# Antibody Fv mutations against a Capsulimonas protein

The target is a copper amine oxidase-like N-terminal domain-containing protein from Capsulimonas, possibly a single domain of it.

Target sequence: MSYTLNGQAVALTEEPHEKDGVVYVPLKEVVTALGGTVTWDNETKTAAATIGQWTATFQMAENTADVNGTAVTYSAPSYVDNGELYVPVDFFQQAYGYKLAGSGTDVSLSV

Starting Fv, numbered sequentially along each chain: VH: EVQLQQSGPELVKPGASVKMSCKASGYTFTSYDIHWVKQKPGQGLEWIGYIIPSSGYTKYNEKFKGKATLTSDKSSSTAYMELSSLASEDSAVYYCARKSSNRSLDYWGQGTLVTVSA VL: NIMMTQSPSSLAVSAGEKVTMSCKSSQSIPKHGNRGELVAWYQQKPGQSPKLLIYWASTRHSGVPDRFTGSGSGTDFTLTISSVQAEDLAVYYCHQSFKGHTFGGGTKLEIK

In silico complex, binder last:
């Protein structure tokens, strides 16, 4: 399992995995590797993930997010596993406009 | 053919509330967000907010929080907007519009005229 | 909040003439990924609701005639009508969808 971000191989501590035919990635580690930040509001179960000028806000177990005042939809609900919030890899395409590539759990995100 | 059919004109008194409807046809209602836009007579367009019909999630322009309330009914493919505590500045045409995946408003209703008069 | 300033506020031209109208944003409007900038243009004919003409700054919506061209980047965006026709009488609005949603004040086009 591997990550390629903007054509560079990146070693993250949490690995991509497949669940019900959907490839999931750890939100915080991937956002951080892309130069962004993640915040969490435990009262509303709401994540906010900012990369550059884009802030995606979504609730846990939803497959939609608000991105700068406009909704986007991604392929499956987010979920928590072992204290980590996981999102479908296409969340990054839908929220931030990244290109997705890769096979199975070999994940590639580029501009 | 995509259509958004809005309810008819409303003549109301200051302080009252009004609830208008936007019935969608020609597409899968739950697959697209509905946005609402205000246009005062002879003036430009002002964004109010949106609703996601599949989840009921709403987002508002800060200016309209407490003024507008957005709801929807999946079974009738209808979005609703309620305006509360009406005042003269609320007199306008109110449009519903469908948001495309490209973040533009690709189909608009015909508008609902609201007139607030003493 | 991002302001969208349109100019001119109105203009009148003869049929067949080229028209250019401007929309300036108070902040740079970016692309979303490999798509165009998050600026759209709408046409509102008298007594009608707005109709989408252009999205992503320069992409024509389905069914929009080739004479309508959107262009620009950053803070400066332009709608051009290459050969104005009588049915183009309308107010034209630009719209940003990068941070919330803001419409320009409109450019009214009249045909002499």
């Amino acid at each position: 399992m591997s990550y390629t971000l903007n054509g560079q191989a990146v070693a993250l501590t949490e690995e991509p995995h497949e669940k019900d035919g959907v490839v999931y990635v750890p939100l915080k580690e991937v956002v951080t590797a892309l130069g962004g930040t993640v915040t969490w509001d435990n009262e509303t179960k709401t994540a906010a993930a900012t990369i550059g000028q884009w802030t995606a806000t979504f609730q846990m177990a939803e497959n939609t997010a608000d991105v700068n005042g406009t909704a986007v939809t991604y392929s499956a609900p987010s979920y928590v596993d072992n204290g980590e919030l996981y999102v479908p890899v296409d969340f990054f395409q839908q929220a931030y406009g990244y290109k997705l590539a890769g096979s199975g759990t070999d994940v590639s995100l580029s501009v | 053919e995509v259509q958004l059919q809005q309810s008819g004109p409303e003549l109301v008194k200051p302080g009252a509330s009004v609830k208008m409807s936007c019935k969608a046809s020609g597409y899968t209602f739950t697959s697209y967000d509905i946005h609402w836009v205000k246009q005062k007579p002879g003036q430009g367009l002002e964004w109010i907010g949106y609703i996601i019909p599949s989840s009921g999630y709403t987002k508002y322009n800060e200016k309209f929080k407490g003024k507008a309330t957005l709801t929807s009914d999946k079974s009738s493919s209808t979005a609703y907007m309620e305006l509360s505590s009406l005042a003269s500045e609320d007199s306008a045409v109110y449009y519903c519009a469908r948001k495309s995946s490209n973040r533009s408003l690709d189909y608009w209703g015909q508008g609902t005229l609201v007139t607030v008069s003493a | 909040n991002i302001m969208m300033t349109q100019s001119p506020s109105s203009l009148a031209v003869s049929a067949g003439e080229k028209v250019t109208m401007s929309c300036k944003s108070s902040q740079s409007i970016p692309k979303h990924g490999n798509r165009g900038e998050l600026v759209a243009w709408y046409q509102q004919k008298p007594g009608q609701s707005p109709k989408l003409l252009i999205y992503w700054a320069s992409t024509r919506h389905s069914g929009v005639p080739d004479r309508f061209t959107g262009s620009g980047s950053g803070t400066d965006f332009t709608l051009t009508i290459s050969s104005v026709q009588a049915e183009d009488l309308a107010v034209y609005y630009c719209h940003q969808s990068f941070k919330g949603h803001t419409f320009g004040g409109g450019t009214k086009l009249e045909i002499k």

All structures and outcomes here are model predictions, not experimental results.

## Light F98L

Light F98, in CDR-L3, rests against target Q53 and W54, and its backbone hydrogen-bonds to target N68. Probably, F98L leaves the binder holding the target far less tightly in the model than the template, the best design so far, which at this point is the starting Fv.

The model finds no reliable placement for this candidate. Leucine is still hydrophobic, but it may lack the broad, flat face that suits a neighboring tryptophan.

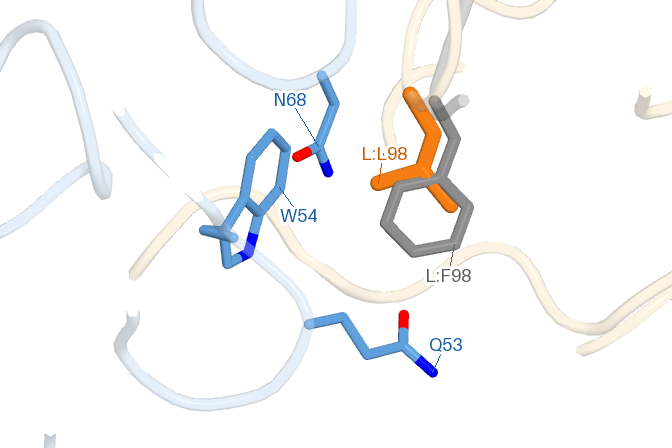
Light F98L beside target Q53, W54 and N68, with the old side chain in gray, the new one in orange and target residues in blue. Each close-up shows one of several predicted models, with close polar atoms joined by dashes; a bond that most other predictions lack is treated as absent in the text.

## Light L38F/F98W

Light L38, in CDR-L1, and light F98 both lie against target W54, and this candidate enlarges both. The predicted effect of the pair on target binding is strongly unfavorable, so the template stays.

No dependable complex emerges. Bigger rings may crowd the space around target W54, though neither mutation can be blamed individually.

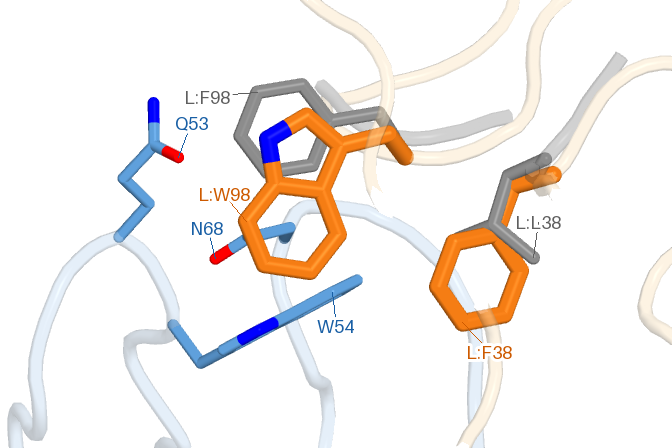
Light L38F/F98W near target Q53, W54 and N68, with the variant laid onto the earlier design's pose.

## Heavy S55I

Heavy S55, in CDR-H2, only grazes target E62. For the S55I variant, predicted binding deteriorates sharply, and the mutation is dropped.

The position of the Fv becomes uncertain. A branched hydrocarbon is plausibly a poor neighbor for glutamate, since it can shield the charge from water without offering a hydrogen bond.

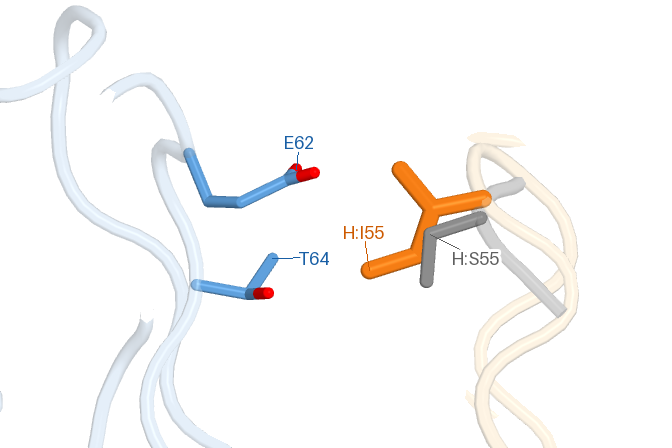
Heavy S55I beside target E62 and T64.

## Light F98N

This candidate swaps the ring that lies on target Q53 and W54 for a small amide. By the prediction, the F98N variant should bind far less tightly than the template, which is retained.

Again the model cannot settle on a pose. The backbone bond to target N68 does not in principle require phenylalanine, so this result and F98L together suggest that the ring's packing is what matters.

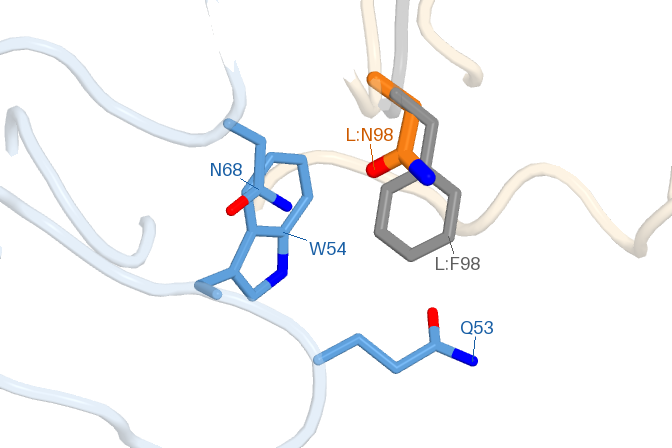
Light F98N beside target Q53, W54 and N68.

## Heavy D33R, light N34V

Heavy D33, in CDR-H1, brushes target A71, while light N34, in CDR-L1, sits against target K99. From what the model says, combining D33R and N34V likely diminishes binding greatly, and neither is kept.

There is no trustworthy pose to inspect. One mutation reverses a charge and adds length, and the other removes a polar amide. Either could be responsible.

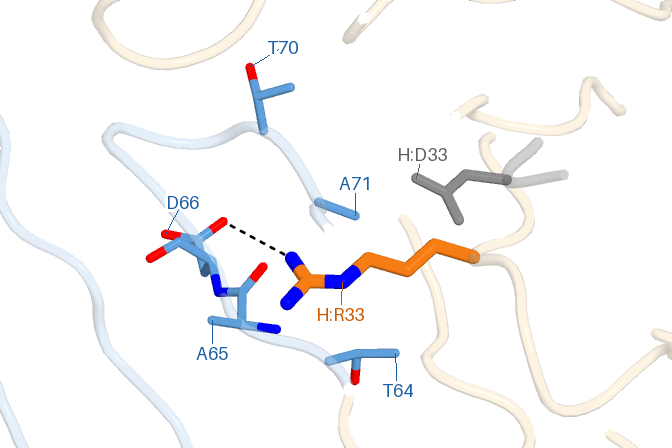
Heavy D33R near target T64, A65, D66, T70 and A71.

## Light R35Y

Light R35, in CDR-L1, has no lasting contact with the target. Probably, R35Y leaves the binder gripping the target more tightly in the model, and this candidate becomes the template.

The tyrosine settles against target G97, where the absence of a side chain exposes backbone that a ring can cover. Elsewhere, heavy K59 gains contact with target G69, and light H32 with target A95. Heavy R103 trades its hydrogen bonds to target V67 and T70 for one to the target Q94 backbone, and light H101 loses its bond to the target G69 backbone. The benefit may therefore come from a wider adjustment as much as from the ring itself.

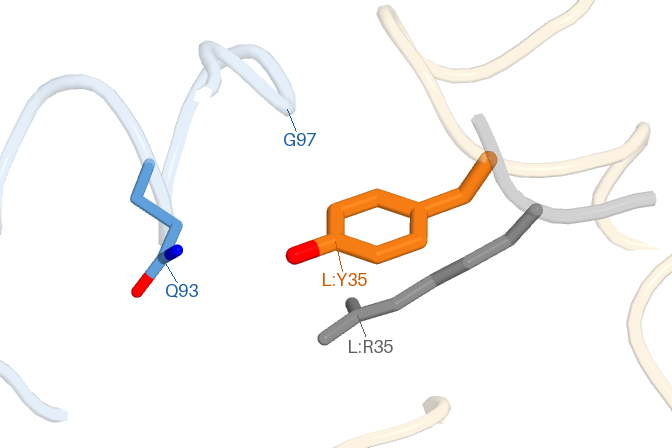
Light R35Y near target Q93 and G97.

## Heavy R103Y

Heavy R103, in CDR-H3, now lies along target V67 and T70 and hydrogen-bonds to the backbone of target Q94. The computed effect of R103Y on target binding is favorable, and the mutation joins light R35Y in the template.

Tyrosine keeps the Q94 bond and the T70 contact, and touches target V72 in place of V67. A rigid ring probably suits this threonine and valine surface better than a flexible, charged chain, while its hydroxyl still provides a polar tip.

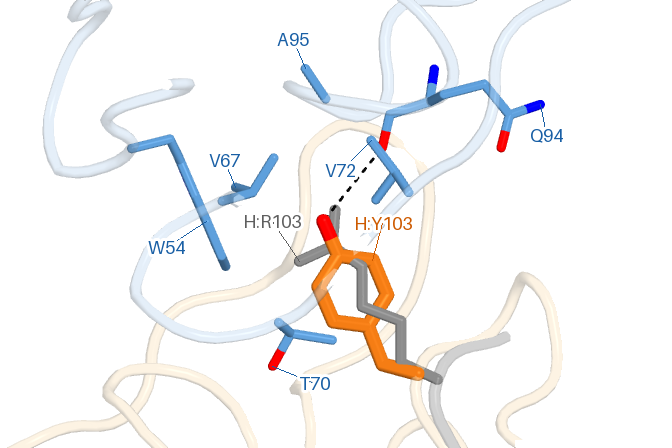
Heavy R103Y among target W54, V67, T70, V72, Q94 and A95.

## Light K99T

Light K99, in CDR-L3, makes only glancing contact with target N68. For the K99T variant, predicted binding persists about unchanged, so the template keeps lysine.

Threonine skims N68 in the same way, and light P30 picks up contact with target Q53 to no evident benefit. The lysine's length and charge appear to contribute little.

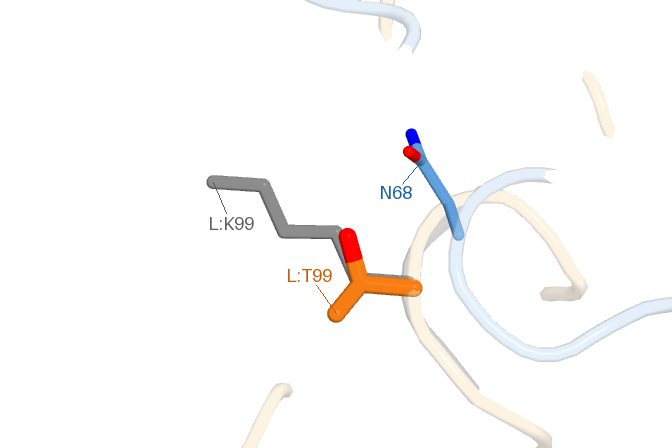
Light K99T beside target N68.

## Light E37N

Light E37, in CDR-L1, does not consistently touch the target. The E37N variant should, in the model, bind about as well as the template, and it is not carried forward.

Asparagine also stays out of contact. Removing the charge probably matters little because the position has no partner on the target.

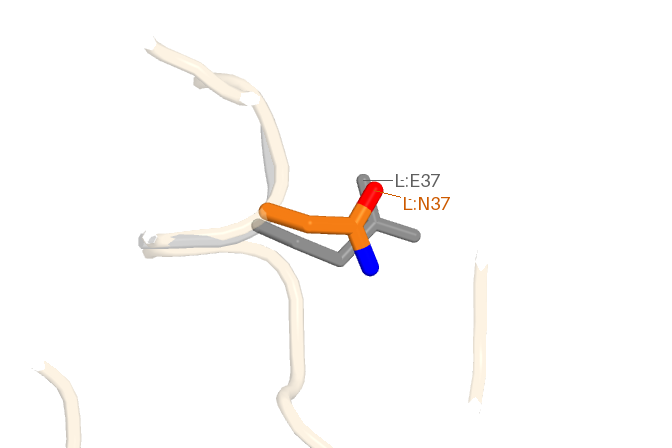
Light E37N, with no target residue close enough to be drawn.

## Heavy S55N/Y57K

Both positions are in CDR-H2, where heavy S55 grazes target E62 and heavy Y57 has no stable target contact. From what the model says, S55N/Y57K likely enhances binding, and both mutations enter the template.

Heavy N55 hydrogen-bonds to target E62 and T64. Heavy K57 hydrogen-bonds to target Q59 and lies against E62. Hydrogen-bond donors and a positive charge seem well matched to this polar, acidic patch, which also fits the result for isoleucine at heavy 55. The mutations arrive together, so their shares of the gain are unknown.

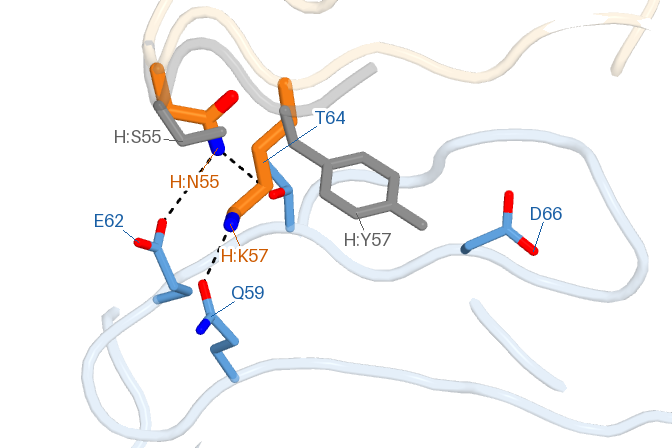
Heavy S55N/Y57K near target Q59, E62, T64 and D66.

## Light L38Y/G100P

Light L38 contacts target W54, and light G100, in CDR-L3, forms a backbone-to-backbone hydrogen bond with target N68. Probably, L38Y/G100P leaves the binder with a much weaker predicted hold on the target. The template is unchanged.

The model yields no convincing arrangement of the complex. Proline has no backbone NH to donate and restricts loop shape, while tyrosine adds bulk beside target W54. Either change, or both, could disrupt the fit.

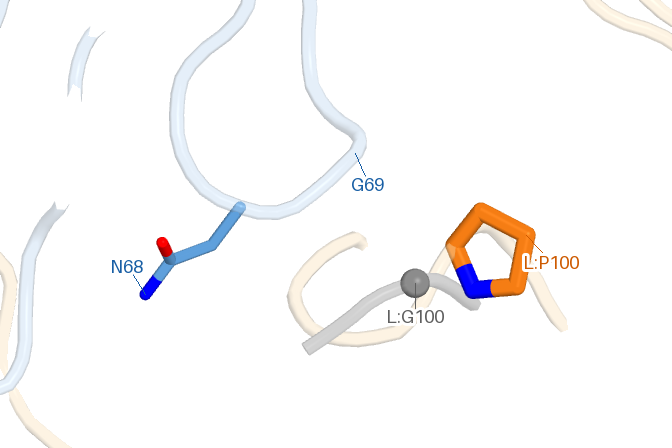
Light G100P beside target N68 and G69.

## Light L38K/H101G

Light L38 sits on target W54, while light H101, in CDR-L3, both touches and hydrogen-bonds to target T70. The modelled effect of L38K/H101G on target binding is highly unfavorable, and the pair is set aside.

Lysine retains the W54 contact and adds a hydrogen bond to T70, but glycine makes no sustained contact. Heavy K99 and Y103 also stop packing against target T70. The new bond seems not to compensate for the loosening around that threonine, although the effects of the two mutations cannot be separated.

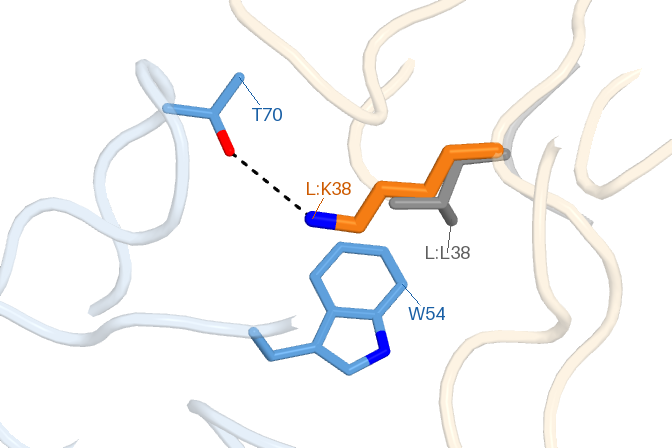
Light L38K beside target W54 and T70.

## Heavy Y103V

In the current template, heavy Y103 covers target T70 and V72. For the Y103V variant, computed binding deteriorates, so tyrosine stays.

Valine has no steady contact and is probably too short to reach this surface. Heavy K99 loses its bond to the target A71 backbone, and light H101 no longer packs against target T70. Heavy S101 gains contact with target V72 and a bond to the target T73 backbone, and light H101 bonds to the target G69 backbone, but these apparently do not make up the loss.

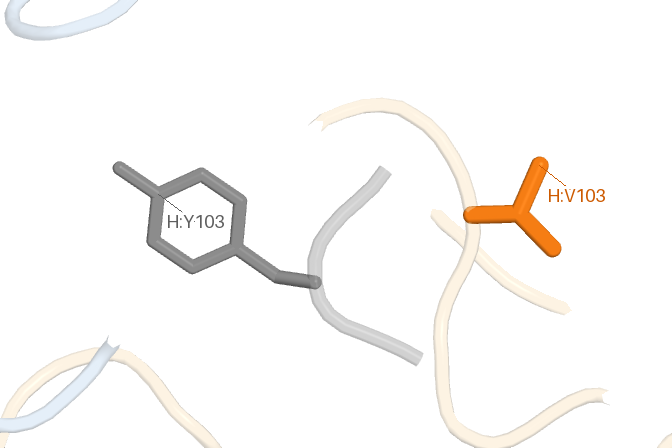
Heavy Y103V, with the old binder laid onto the new pose and no target residue close enough to be drawn.

## Light Y35R

Light Y35 rests on target G97, and this candidate restores the original arginine. The Y35R variant should bind about as well as the template, according to the model, and the template keeps tyrosine.

Arginine now contacts G97 too. Light N34 gives up bonds to the target G97 and S110 backbones and touches target K99, while light H32 gains a bond to the G97 backbone. Heavy K57 forms a salt bridge with target E62 as heavy N55 loses its bond there. The earlier advantage of tyrosine thus seems to depend on context, and it is no longer evident with the heavy-chain mutations in place.

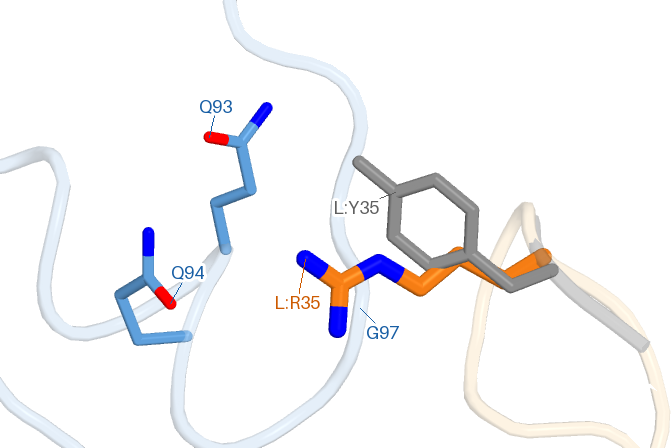
Light Y35R near target Q93, Q94 and G97.

## Heavy K57H, light K99Y

Heavy K57 hydrogen-bonds to target Q59 and touches target E62, while light K99 just brushes target N68. From what the model says, K57H with K99Y likely diminishes binding by a wide margin. Neither is adopted.

Histidine bonds to both Q59 and E62, and tyrosine only skims target Q53 and N68. Light H32 gains bonds to the target Q94 and G97 backbones, but light F98 loses its backbone bond to N68 and heavy K59 stops packing on target D66. Disturbing those contacts or losing positive charge may contribute, yet the mixed changes do not clearly explain so large a drop.

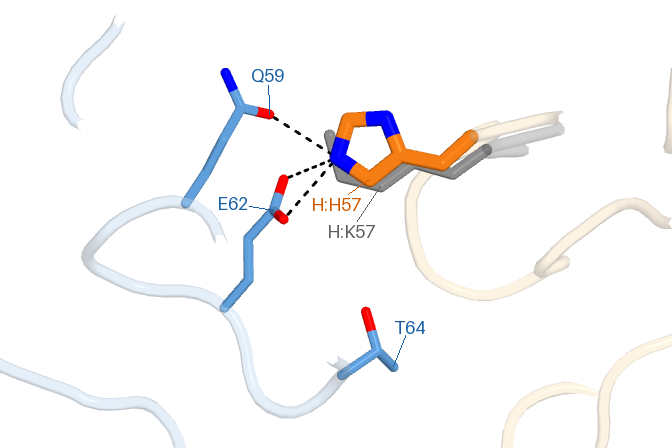
Heavy K57H beside target Q59, E62 and T64.

## Heavy Y103L

This candidate puts leucine in place of the ring lying across target T70 and V72. Probably, Y103L leaves the binder attached far less tightly in the model, and the template stands.

Leucine keeps the T70 contact but misses V72. Taken with the valine result, this suggests that hydrophobicity alone is insufficient and that tyrosine's reach and shape matter. The contacts do not explain why leucine fares worse than valine.

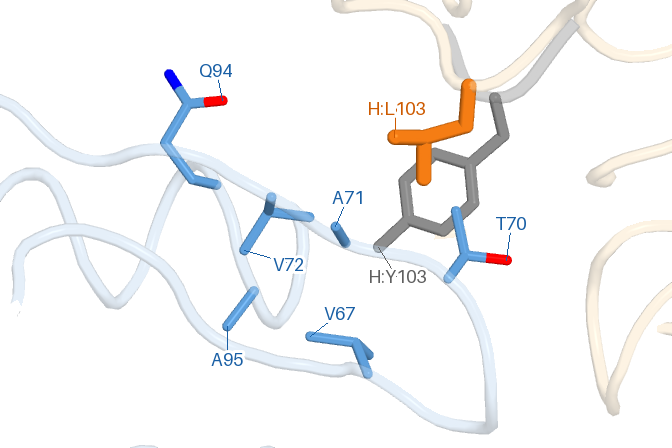
Heavy Y103L among target V67, T70, A71, V72, Q94 and A95.

## Final design

The best design carries heavy S55N/Y57K/R103Y and light R35Y. It is predicted to bind far better than the starting Fv, with a confidently modelled interface.

Final sequence: VH: EVQLQQSGPELVKPGASVKMSCKASGYTFTSYDIHWVKQKPGQGLEWIGYIIPSNGKTKYNEKFKGKATLTSDKSSSTAYMELSSLASEDSAVYYCARKSSNYSLDYWGQGTLVTVSA VL: NIMMTQSPSSLAVSAGEKVTMSCKSSQSIPKHGNYGELVAWYQQKPGQSPKLLIYWASTRHSGVPDRFTGSGSGTDFTLTISSVQAEDLAVYYCHQSFKGHTFGGGTKLEIK

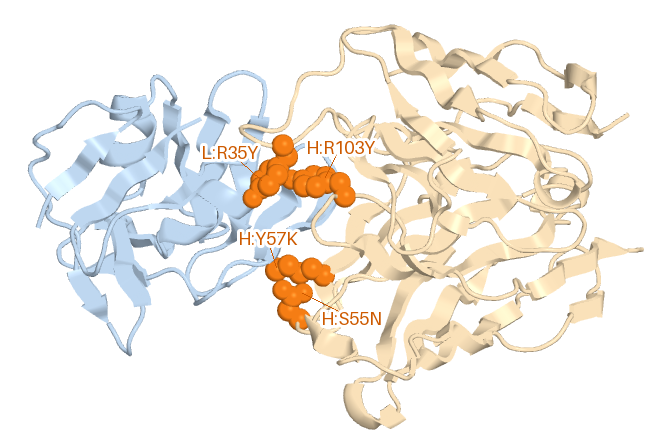
The whole final complex, with the target in pale blue, the binder in pale orange and side chains that differ from the start as orange spheres.

## What the predictions favor

Target W54 is met by light P30, H32, L38 and F98, and the predictions favor keeping phenylalanine at light 98. Leucine and asparagine there each cause a large predicted loss. Every replacement of light L38 also fares badly, though always alongside another mutation. The backbones of light F98 and G100 bond to target N68, so retaining glycine is the cautious choice.

The target stretch from D66 to V72 engages heavy Y50, I52, K59, K99 and Y103, plus light H101, with heavy K59 forming a salt bridge to D66. Tyrosine is favored at heavy 103 over arginine, valine and leucine. Candidates that loosen the packing around target T70 have weaker predicted binding.

At target Q59, E62 and T64, the predictions favor polar donors, specifically heavy N55 paired with K57, and disfavor isoleucine at heavy 55. Light H32, G33 and N34 hydrogen-bond to the target backbone from A95 to G97, and N34 also reaches target S110. Light 35 accepts tyrosine or arginine in the final background, while light E37N and K99T make little predicted difference.